# Substitutions in an antibody Fv against a DUF4287 protein

A threonine near the end of a helix lay where both antibody chains met their target, a DUF4287 domain-containing protein from Bacteroidota. The heavy chain covered the adjoining loop, while the light chain reached a patch of histidines and glycines. All structures and outcomes were computed rather than measured, each substitution being judged from a prediction of the interface.

Target: MSFQAYLDNIKTKTGNSADQFKKLAEKKGFVKKNDLTEGTKAGDIIKWLKEGYDLGHGHAMVLVAYFKGKRE

Starting Fv: VH: QVQLVQSGAEVKKPGASVKVSCKASGYTFTKFNIHWVRQAPGQGLEWMGWILPENGNTNYAQKVQGRVTMTADTSTSTAYMDLRSLRSDDTAVYYCARLNTLTGLDVWGQGTTVTVSS VL: DIVMTQTPLSLSVTPGQPASISCKSSQSLVNIDGINNLYWYLQKPGQPPQLLIYEASNRFSGVPDRFSGSGSGTDFTLKISRVEAEDVGIYYCMQVIKIPFTFGQGTKVEIK

Co-folded model of the target and the binder:
């Protein structure tokens, strides 16, 4: 599965695009521009996504990569 | 109990529009995608698209793109599917269903029969 | 689009005997978490579809244990260990890994 296909699957499962999740992460203080904020660990974001959106570890890591600027 | 209750049967002429409602109860309406699936007489199931009531995001099957609009009213916990420029091959039972991220389309409405005839 | 192929399309079963339905997908249904996005539904006459099996092998709440799902990737099977009169209807597999969501053509199960 391609990176874009995983993002499409996340949108299908949750109703939110990767950009919408990025905006939510920015509001939570986890992300600024294309990087995690100081003191934020990938594990913090993974926990947030699992508890709030029922996303598994692999899908959550795809979003973390997206937040850090990956697009393909 | 989680439930989706749909509006009643419709008879339409070609070229008209139909708007089917789907009222949700027993769960947090805004948190789950509502999908629309139709079934022509004697045929299988065909996915039409989804809406997330929380933000109004939608995705439509290519076959109905441009003719369908899905909306949600969070104040009444009701989703709507509006299908325009009806044709005889749009004759079907239209279902709404809730998508749960674990169990899939786990709750379905009772169906709304739409008949398109000249 | 992901094509879902069910076999057989029709099945006539003596009461109390087993039944088996195959569902094959044109692409893998395994997501990045290793989960098979394959679901089984029963549509009884005059009713909407009802969920039987989620994620290939898990029985939904209230589904009798005579129903079981198995398989992975592209090949999936629904088994009914002893068919009863209430099991009559059309069985569908569905994938949700990729839009459009697609269904198999259906397998009609009857009692003979």
């Amino acid at each position: 599965m391609s990176f874009q296909a995983y993002l499409d699957n996340i949108k299908t499962k949750t109703g939110n695009s990767a950009d919408q999740f990025k905006k939510l992460a920015e509001k939570k203080g986890f992300v600024k521009k294309n990087d995690l904020t100081e003191g934020t660990k990938a594990g913090d974001i993974i926990k947030w996504l699992k508890e709030g959106y029922d996303l598994g570890h692999g899908h959550a890591m795809v979003l973390v990569a997206y937040f850090k600027g990956k697009r393909e | 109990q989680v439930q989706l209750v749909q509006s009643g049967a419709e008879v339409k002429k070609p070229g008209a529009s139909v708007k089917v409602s789907c009222k949700a109860s027993g769960y947090t309406f805004t948190k789950f995608n509502i999908h629309w699936v139709r079934q022509a007489p004697g045929q299988g199931l065909e996915w039409m698209g989804w809406i997330l009531p929380e933000n109004g995001n939608t995705n439509y099957a290519q076959k109905v793109q441009g003719r369908v609009t899905m909306t949600a009213d969070t104040s009444t916990s009701t989703a709507y599917m509006d299908l325009r420029s009806l044709r005889s091959d749009d004759t079907a039972v239209y279902y709404c269903a809730r998508l749960n991220t674990l169990t899939g389309l786990d709750v379905w409405g009772q169906g709304t029969t739409v008949t398109v005839s000249s | 689009d992901i094509v879902m192929t069910q076999t057989p399309l029709s099945l006539s079963v003596t009461p109390g005997q087993p039944a088996s339905i195959s569902c094959k997908s044109s692409q893998s249904l395994v997501n990045i978490d290793g989960i098979n996005n394959l679901y089984w539904y029963l549509q009884k006459p005059g009713q909407p579809p009802q969920l039987l099996i989620y994620e290939a092998s898990n029985r939904f709440s209230g589904v009798p244990d005579r129903f079981s799902g198995s398989g992975s990737g592209t090949d999936f099977t629904l088994k009914i260990s002893r068919v009863e009169a209430e099991d009559v209807g059309i069985y569908y597999c569905m994938q949700v890994i990729k839009i459009p969501f697609t269904f198999g053509q259906g397998t009609k199960v009857e009692i003979k």

The prefixes H: and L: mark heavy- and light-chain residues, and target residues have none. Numbering is sequential along each chain. Each design was made from the template, the best sequence up to that point.

1. H:Asn55Ile, in CDR-H2, lowered predicted affinity. The asparagine had hydrogen-bonded to Asn16 in the target loop. An isoleucine side chain cannot make that bond, which may be why the complex could no longer be modelled reliably.

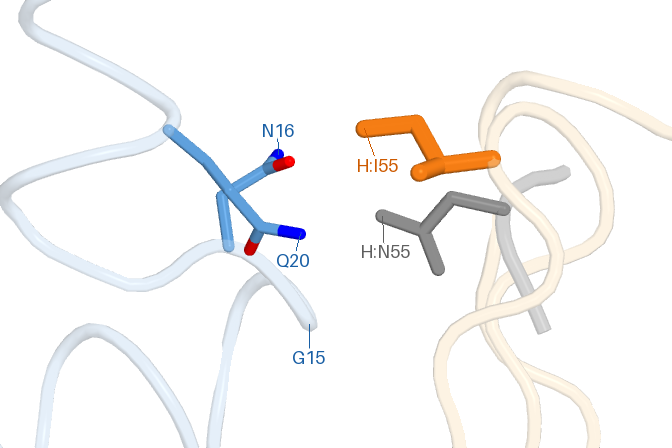
H:Asn55Ile near Gly15, Asn16 and Gln20, with the old side chain gray, the new one orange and target residues blue. Here and below, any dashes link polar atoms that lie close in one sampled model; only those that persist from model to model count as bonds in the text.

2. With L:Phe101Arg, in CDR-L3, predicted binding was weaker. The phenyl ring had rested against Thr12, the threonine between the chains, whereas the arginine design had no dependable placement. A flexible, charged group probably made a poor substitute for that nonpolar surface.

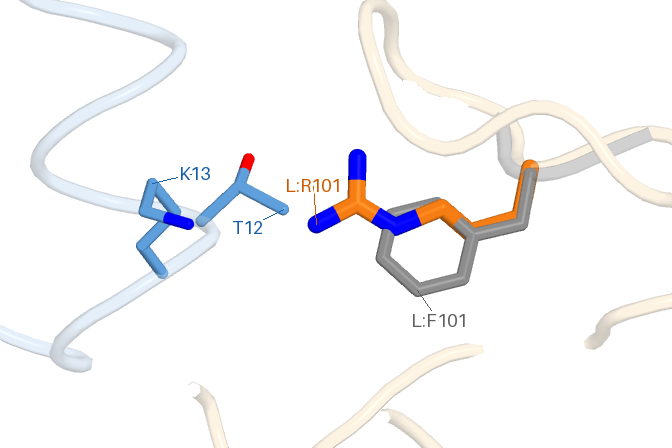
L:Phe101Arg overlaid on the template's pose, beside Thr12 and Lys13.

3. Predicted affinity fell with L:Asp33Tyr in CDR-L1. The aspartate had lain against Gly56 and hydrogen-bonded to His59 and the backbone of His57 and Gly58. Tyrosine's position was uncertain, but its bulky ring was unlikely to reproduce the bonds of a compact carboxylate.

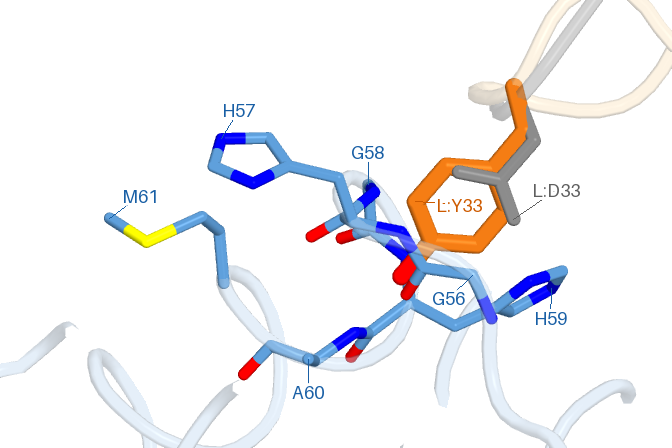
L:Asp33Tyr overlaid on the template's pose, near Gly56, His57, Gly58 and His59.

4. L:Ile97Leu, in CDR-L3, left predicted affinity about the same. Both isomers touched Met1 and bonded to Asn9 through their own backbone, an interaction that needs no particular side chain. L:Asp33 lost its bond to the His57 backbone, and the template kept isoleucine.

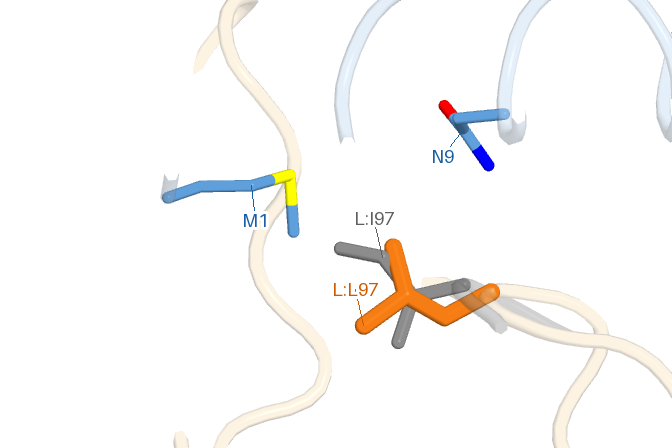
L:Ile97Leu beside Met1 and Asn9.

5. The CDR-H1 substitution H:Asn33Tyr weakened predicted binding. Asparagine had hydrogen-bonded to the backbone of Thr12. The new design could not be placed with confidence, perhaps because a rigid ring could not offer a donor in the same spot.

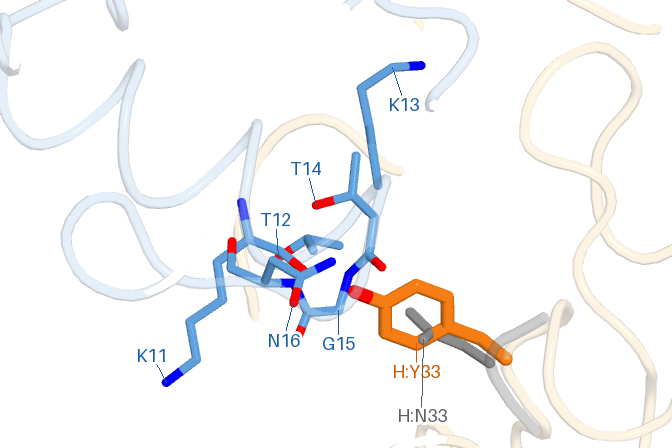
H:Asn33Tyr overlaid on the template's pose, along Lys11 to Asn16.

6. When L:Phe101His was made, predicted affinity fell. No trustworthy model showed what became of the Thr12 contact. Histidine is aromatic but smaller and more polar than phenylalanine, so this result, like that for arginine, suggested a need for hydrophobic bulk.

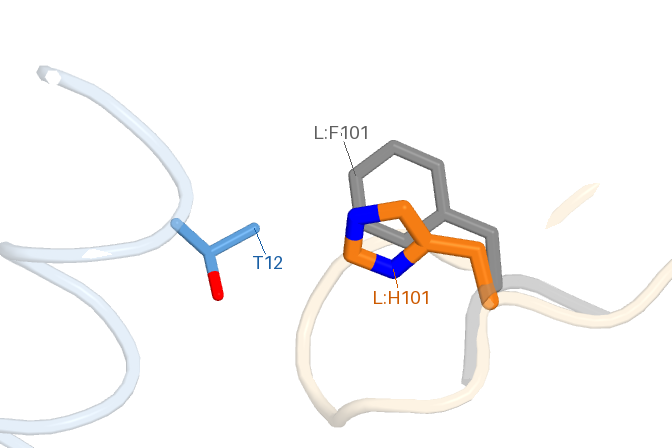
L:Phe101His overlaid on the template's pose, beside Thr12.

7. H:Asn33Ser gave weaker predicted binding and left the arrangement of the complex uncertain. Serine can donate a hydrogen bond, but it may have been too short to reach the Thr12 backbone as asparagine had.

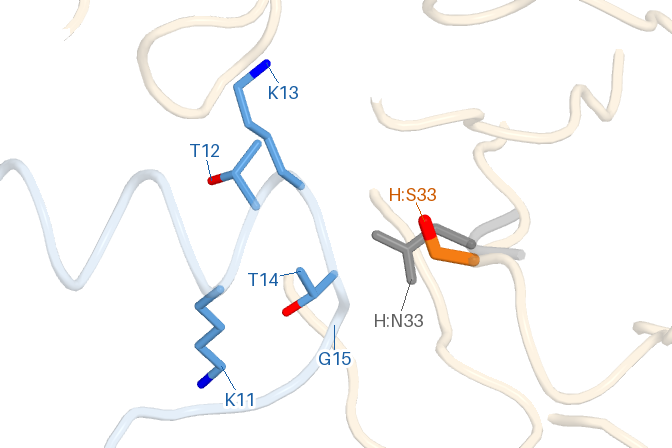
H:Asn33Ser alongside Lys11 to Gly15.

8. Predicted binding was weaker with L:Val96Leu in CDR-L3. Valine had only grazed Asn9 and Thr12, and leucine could not be positioned reliably. Such marginal contacts did not explain the loss.

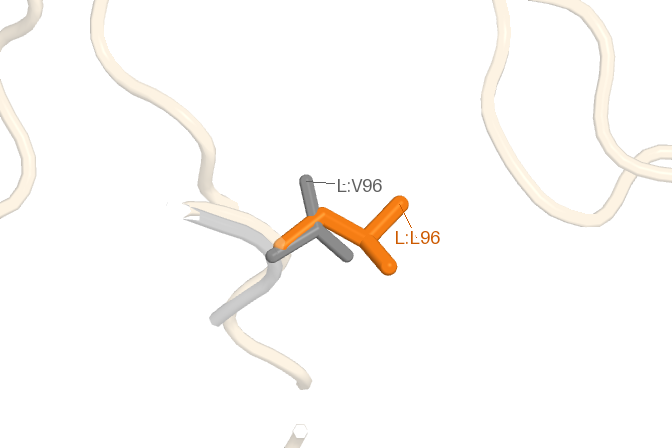
L:Val96Leu, with no target residue close enough to be drawn.

9. With L:Ile32Gln, in CDR-L1, predicted affinity fell. Isoleucine had nestled against Tyr6, Gly58 and His59, whereas the glutamine design gave no credible model. A polar amide was probably less suited to covering this patch of rings and backbone.

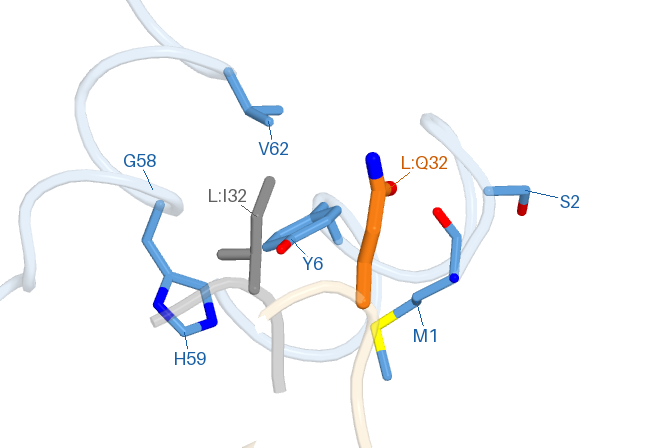
L:Ile32Gln near Tyr6, Gly58, His59 and Val62.

10. With H:Asn33Gln, predicted affinity rose sharply, and this design became the template. Glutamine bonded to the Thr12 backbone just as asparagine had, so the contacts alone did not explain the gain. Its extra methylene may have let the amide reach with better geometry, which neither short serine nor rigid tyrosine could offer.

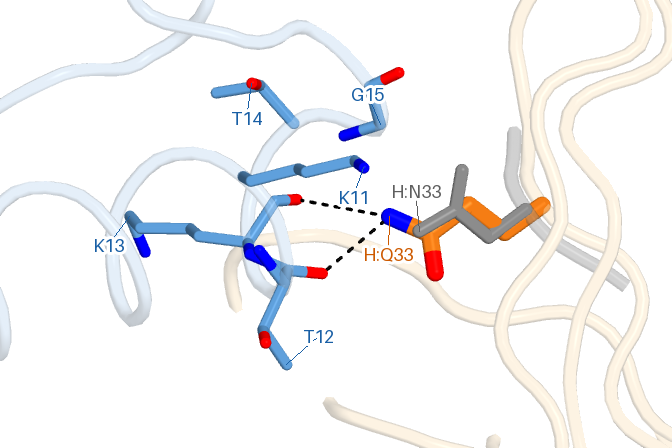
H:Asn33Gln alongside Lys11 to Gly15.

11. L:Asn31Tyr, in CDR-L1, made predicted binding weaker. Asparagine had touched only His59; tyrosine also reached Met1, Tyr6 and Asn9 and hydrogen-bonded to the Tyr6 backbone. H:Gln33 gained contact with Thr14 and Gly15, and H:Leu99 with Lys13. However, H:Thr101 lost its hydrogen bonds to Lys13 and Asp54, and L:Ile32 parted from His59. Accommodating the ring apparently cost more than the added packing returned.

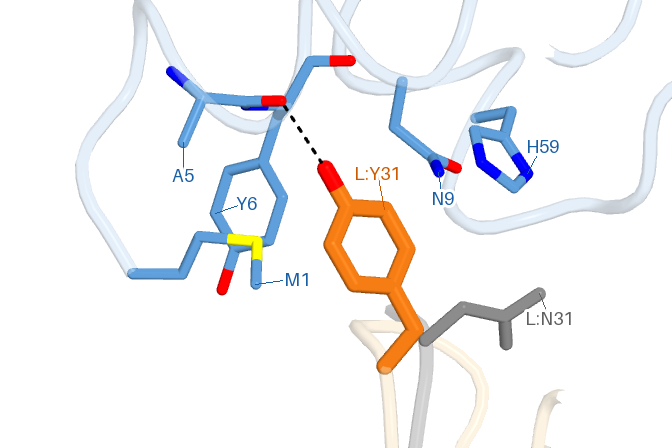
L:Asn31Tyr among Met1, Tyr6, Asn9 and His59.

12. H:Leu102Lys, in CDR-H3, made predicted binding stronger and was carried forward. Leucine had made no consistent contact with the target, while lysine just brushed Asp54. Attraction between opposite charges was a plausible cause, although no salt bridge was seen.

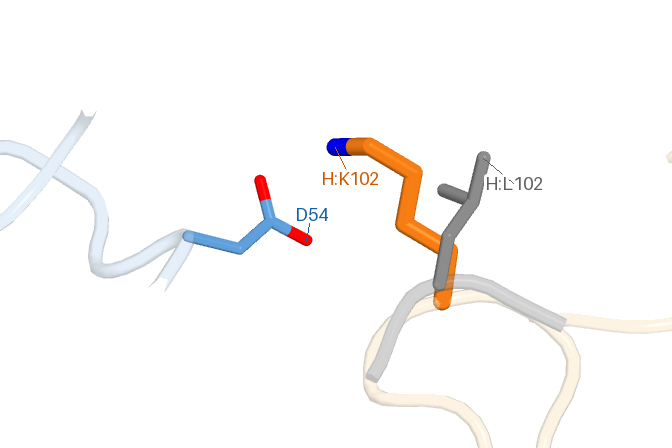
H:Leu102Lys near Asp54.

13. Predicted affinity rose with L:Asn31Asp, which joined the template. Aspartate kept the His59 contact and added a salt bridge to Lys13, though the H:Thr101 backbone lost its bond to that lysine. Unlike tyrosine, it supplied a complementary charge without extra bulk, the likely source of the gain.

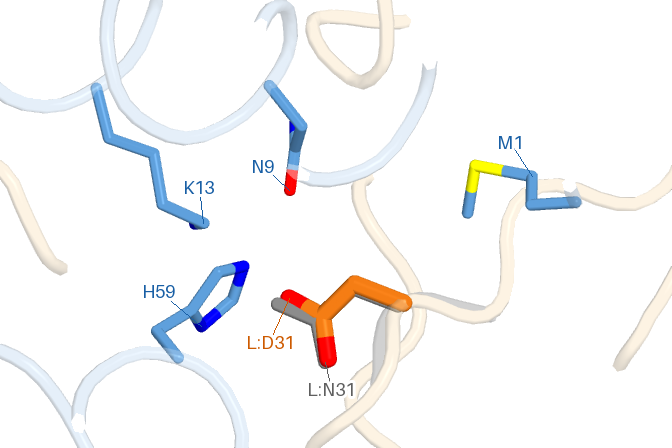
L:Asn31Asp among Met1, Asn9, Lys13 and His59.

14. L:Ile32Lys sent predicted affinity down steeply. Lysine retained the contacts with Tyr6, Gly58 and His59 and reached Val62, while L:Asp33 gained packing against His59 and a bond to its backbone. The cost of partly burying a positive charge may have outweighed these additions.

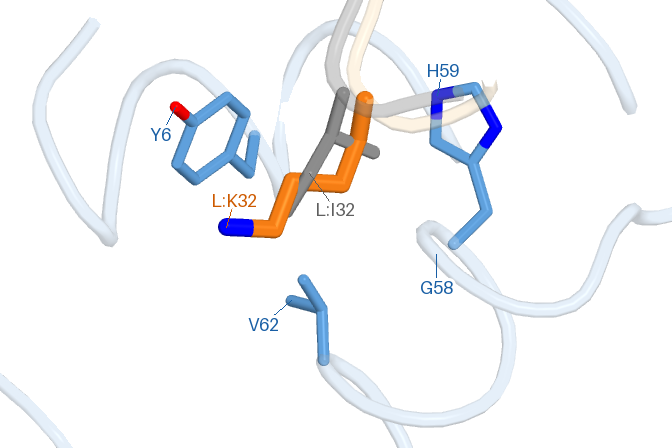
L:Ile32Lys beside Tyr6, Gly58, His59 and Val62.

15. The design carrying L:Ile32Ser showed weaker predicted binding. Serine still touched Tyr6 and hydrogen-bonded to the His59 backbone, and L:Asp33 made the same gains as in the preceding design. Isoleucine's packing against Gly58 and His59 was gone, however. Together with glutamine and lysine, serine pointed to a preference for a nonpolar side chain here.

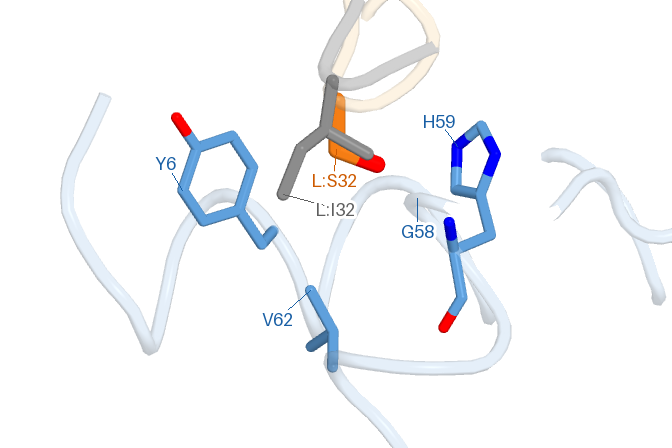
L:Ile32Ser beside Tyr6, Gly58, His59 and Val62.

The best overall was design 13, which combined H:Asn33Gln, H:Leu102Lys and L:Asn31Asp. Its predicted binding was far stronger than that of the starting Fv, and its interface was modelled with confidence.

Final Fv: VH: QVQLVQSGAEVKKPGASVKVSCKASGYTFTKFQIHWVRQAPGQGLEWMGWILPENGNTNYAQKVQGRVTMTADTSTSTAYMDLRSLRSDDTAVYYCARLNTKTGLDVWGQGTTVTVSS VL: DIVMTQTPLSLSVTPGQPASISCKSSQSLVDIDGINNLYWYLQKPGQPPQLLIYEASNRFSGVPDRFSGSGSGTDFTLKISRVEAEDVGIYYCMQVIKIPFTFGQGTKVEIK

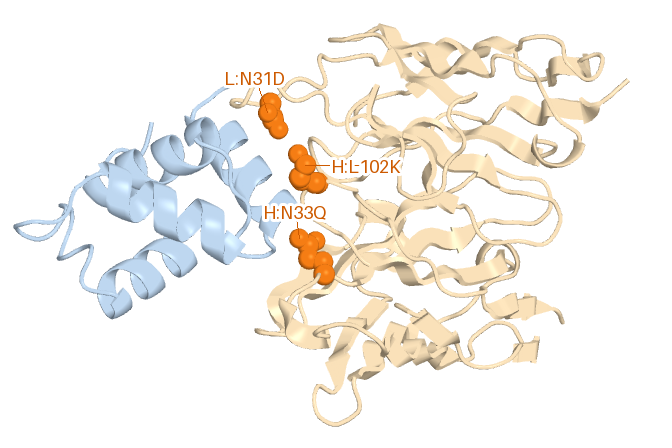
The whole final complex, with the target pale blue, the binder pale orange and side chains that differ from the start as orange spheres.

Against this target, the predictions favored amides along the stretch from Thr12 to Asn16: glutamine at H:33 for the Thr12 backbone and asparagine at H:55 for Asn16. H:Trp50, H:Leu52 and H:Asn57 also met this stretch at Gly15 but were not varied. Charges did best near opposite charges, with aspartate at L:31 facing Lys13 and lysine at H:102 near Asp54, while aspartate at L:33 bonded to His59 and the Gly58 backbone. Hydrophobic side chains were preferred at L:32, where isoleucine covered Tyr6, Gly58 and His59, and at L:101, where phenylalanine covered Thr12. L:97 accepted either isoleucine or leucine.

The predictions disfavored polar or charged residues at L:32 and L:101, tyrosine at H:33, L:31 or L:33, serine at H:33, isoleucine at H:55 and leucine at L:96. Matching the local chemistry served predicted affinity better than simply adding contacts.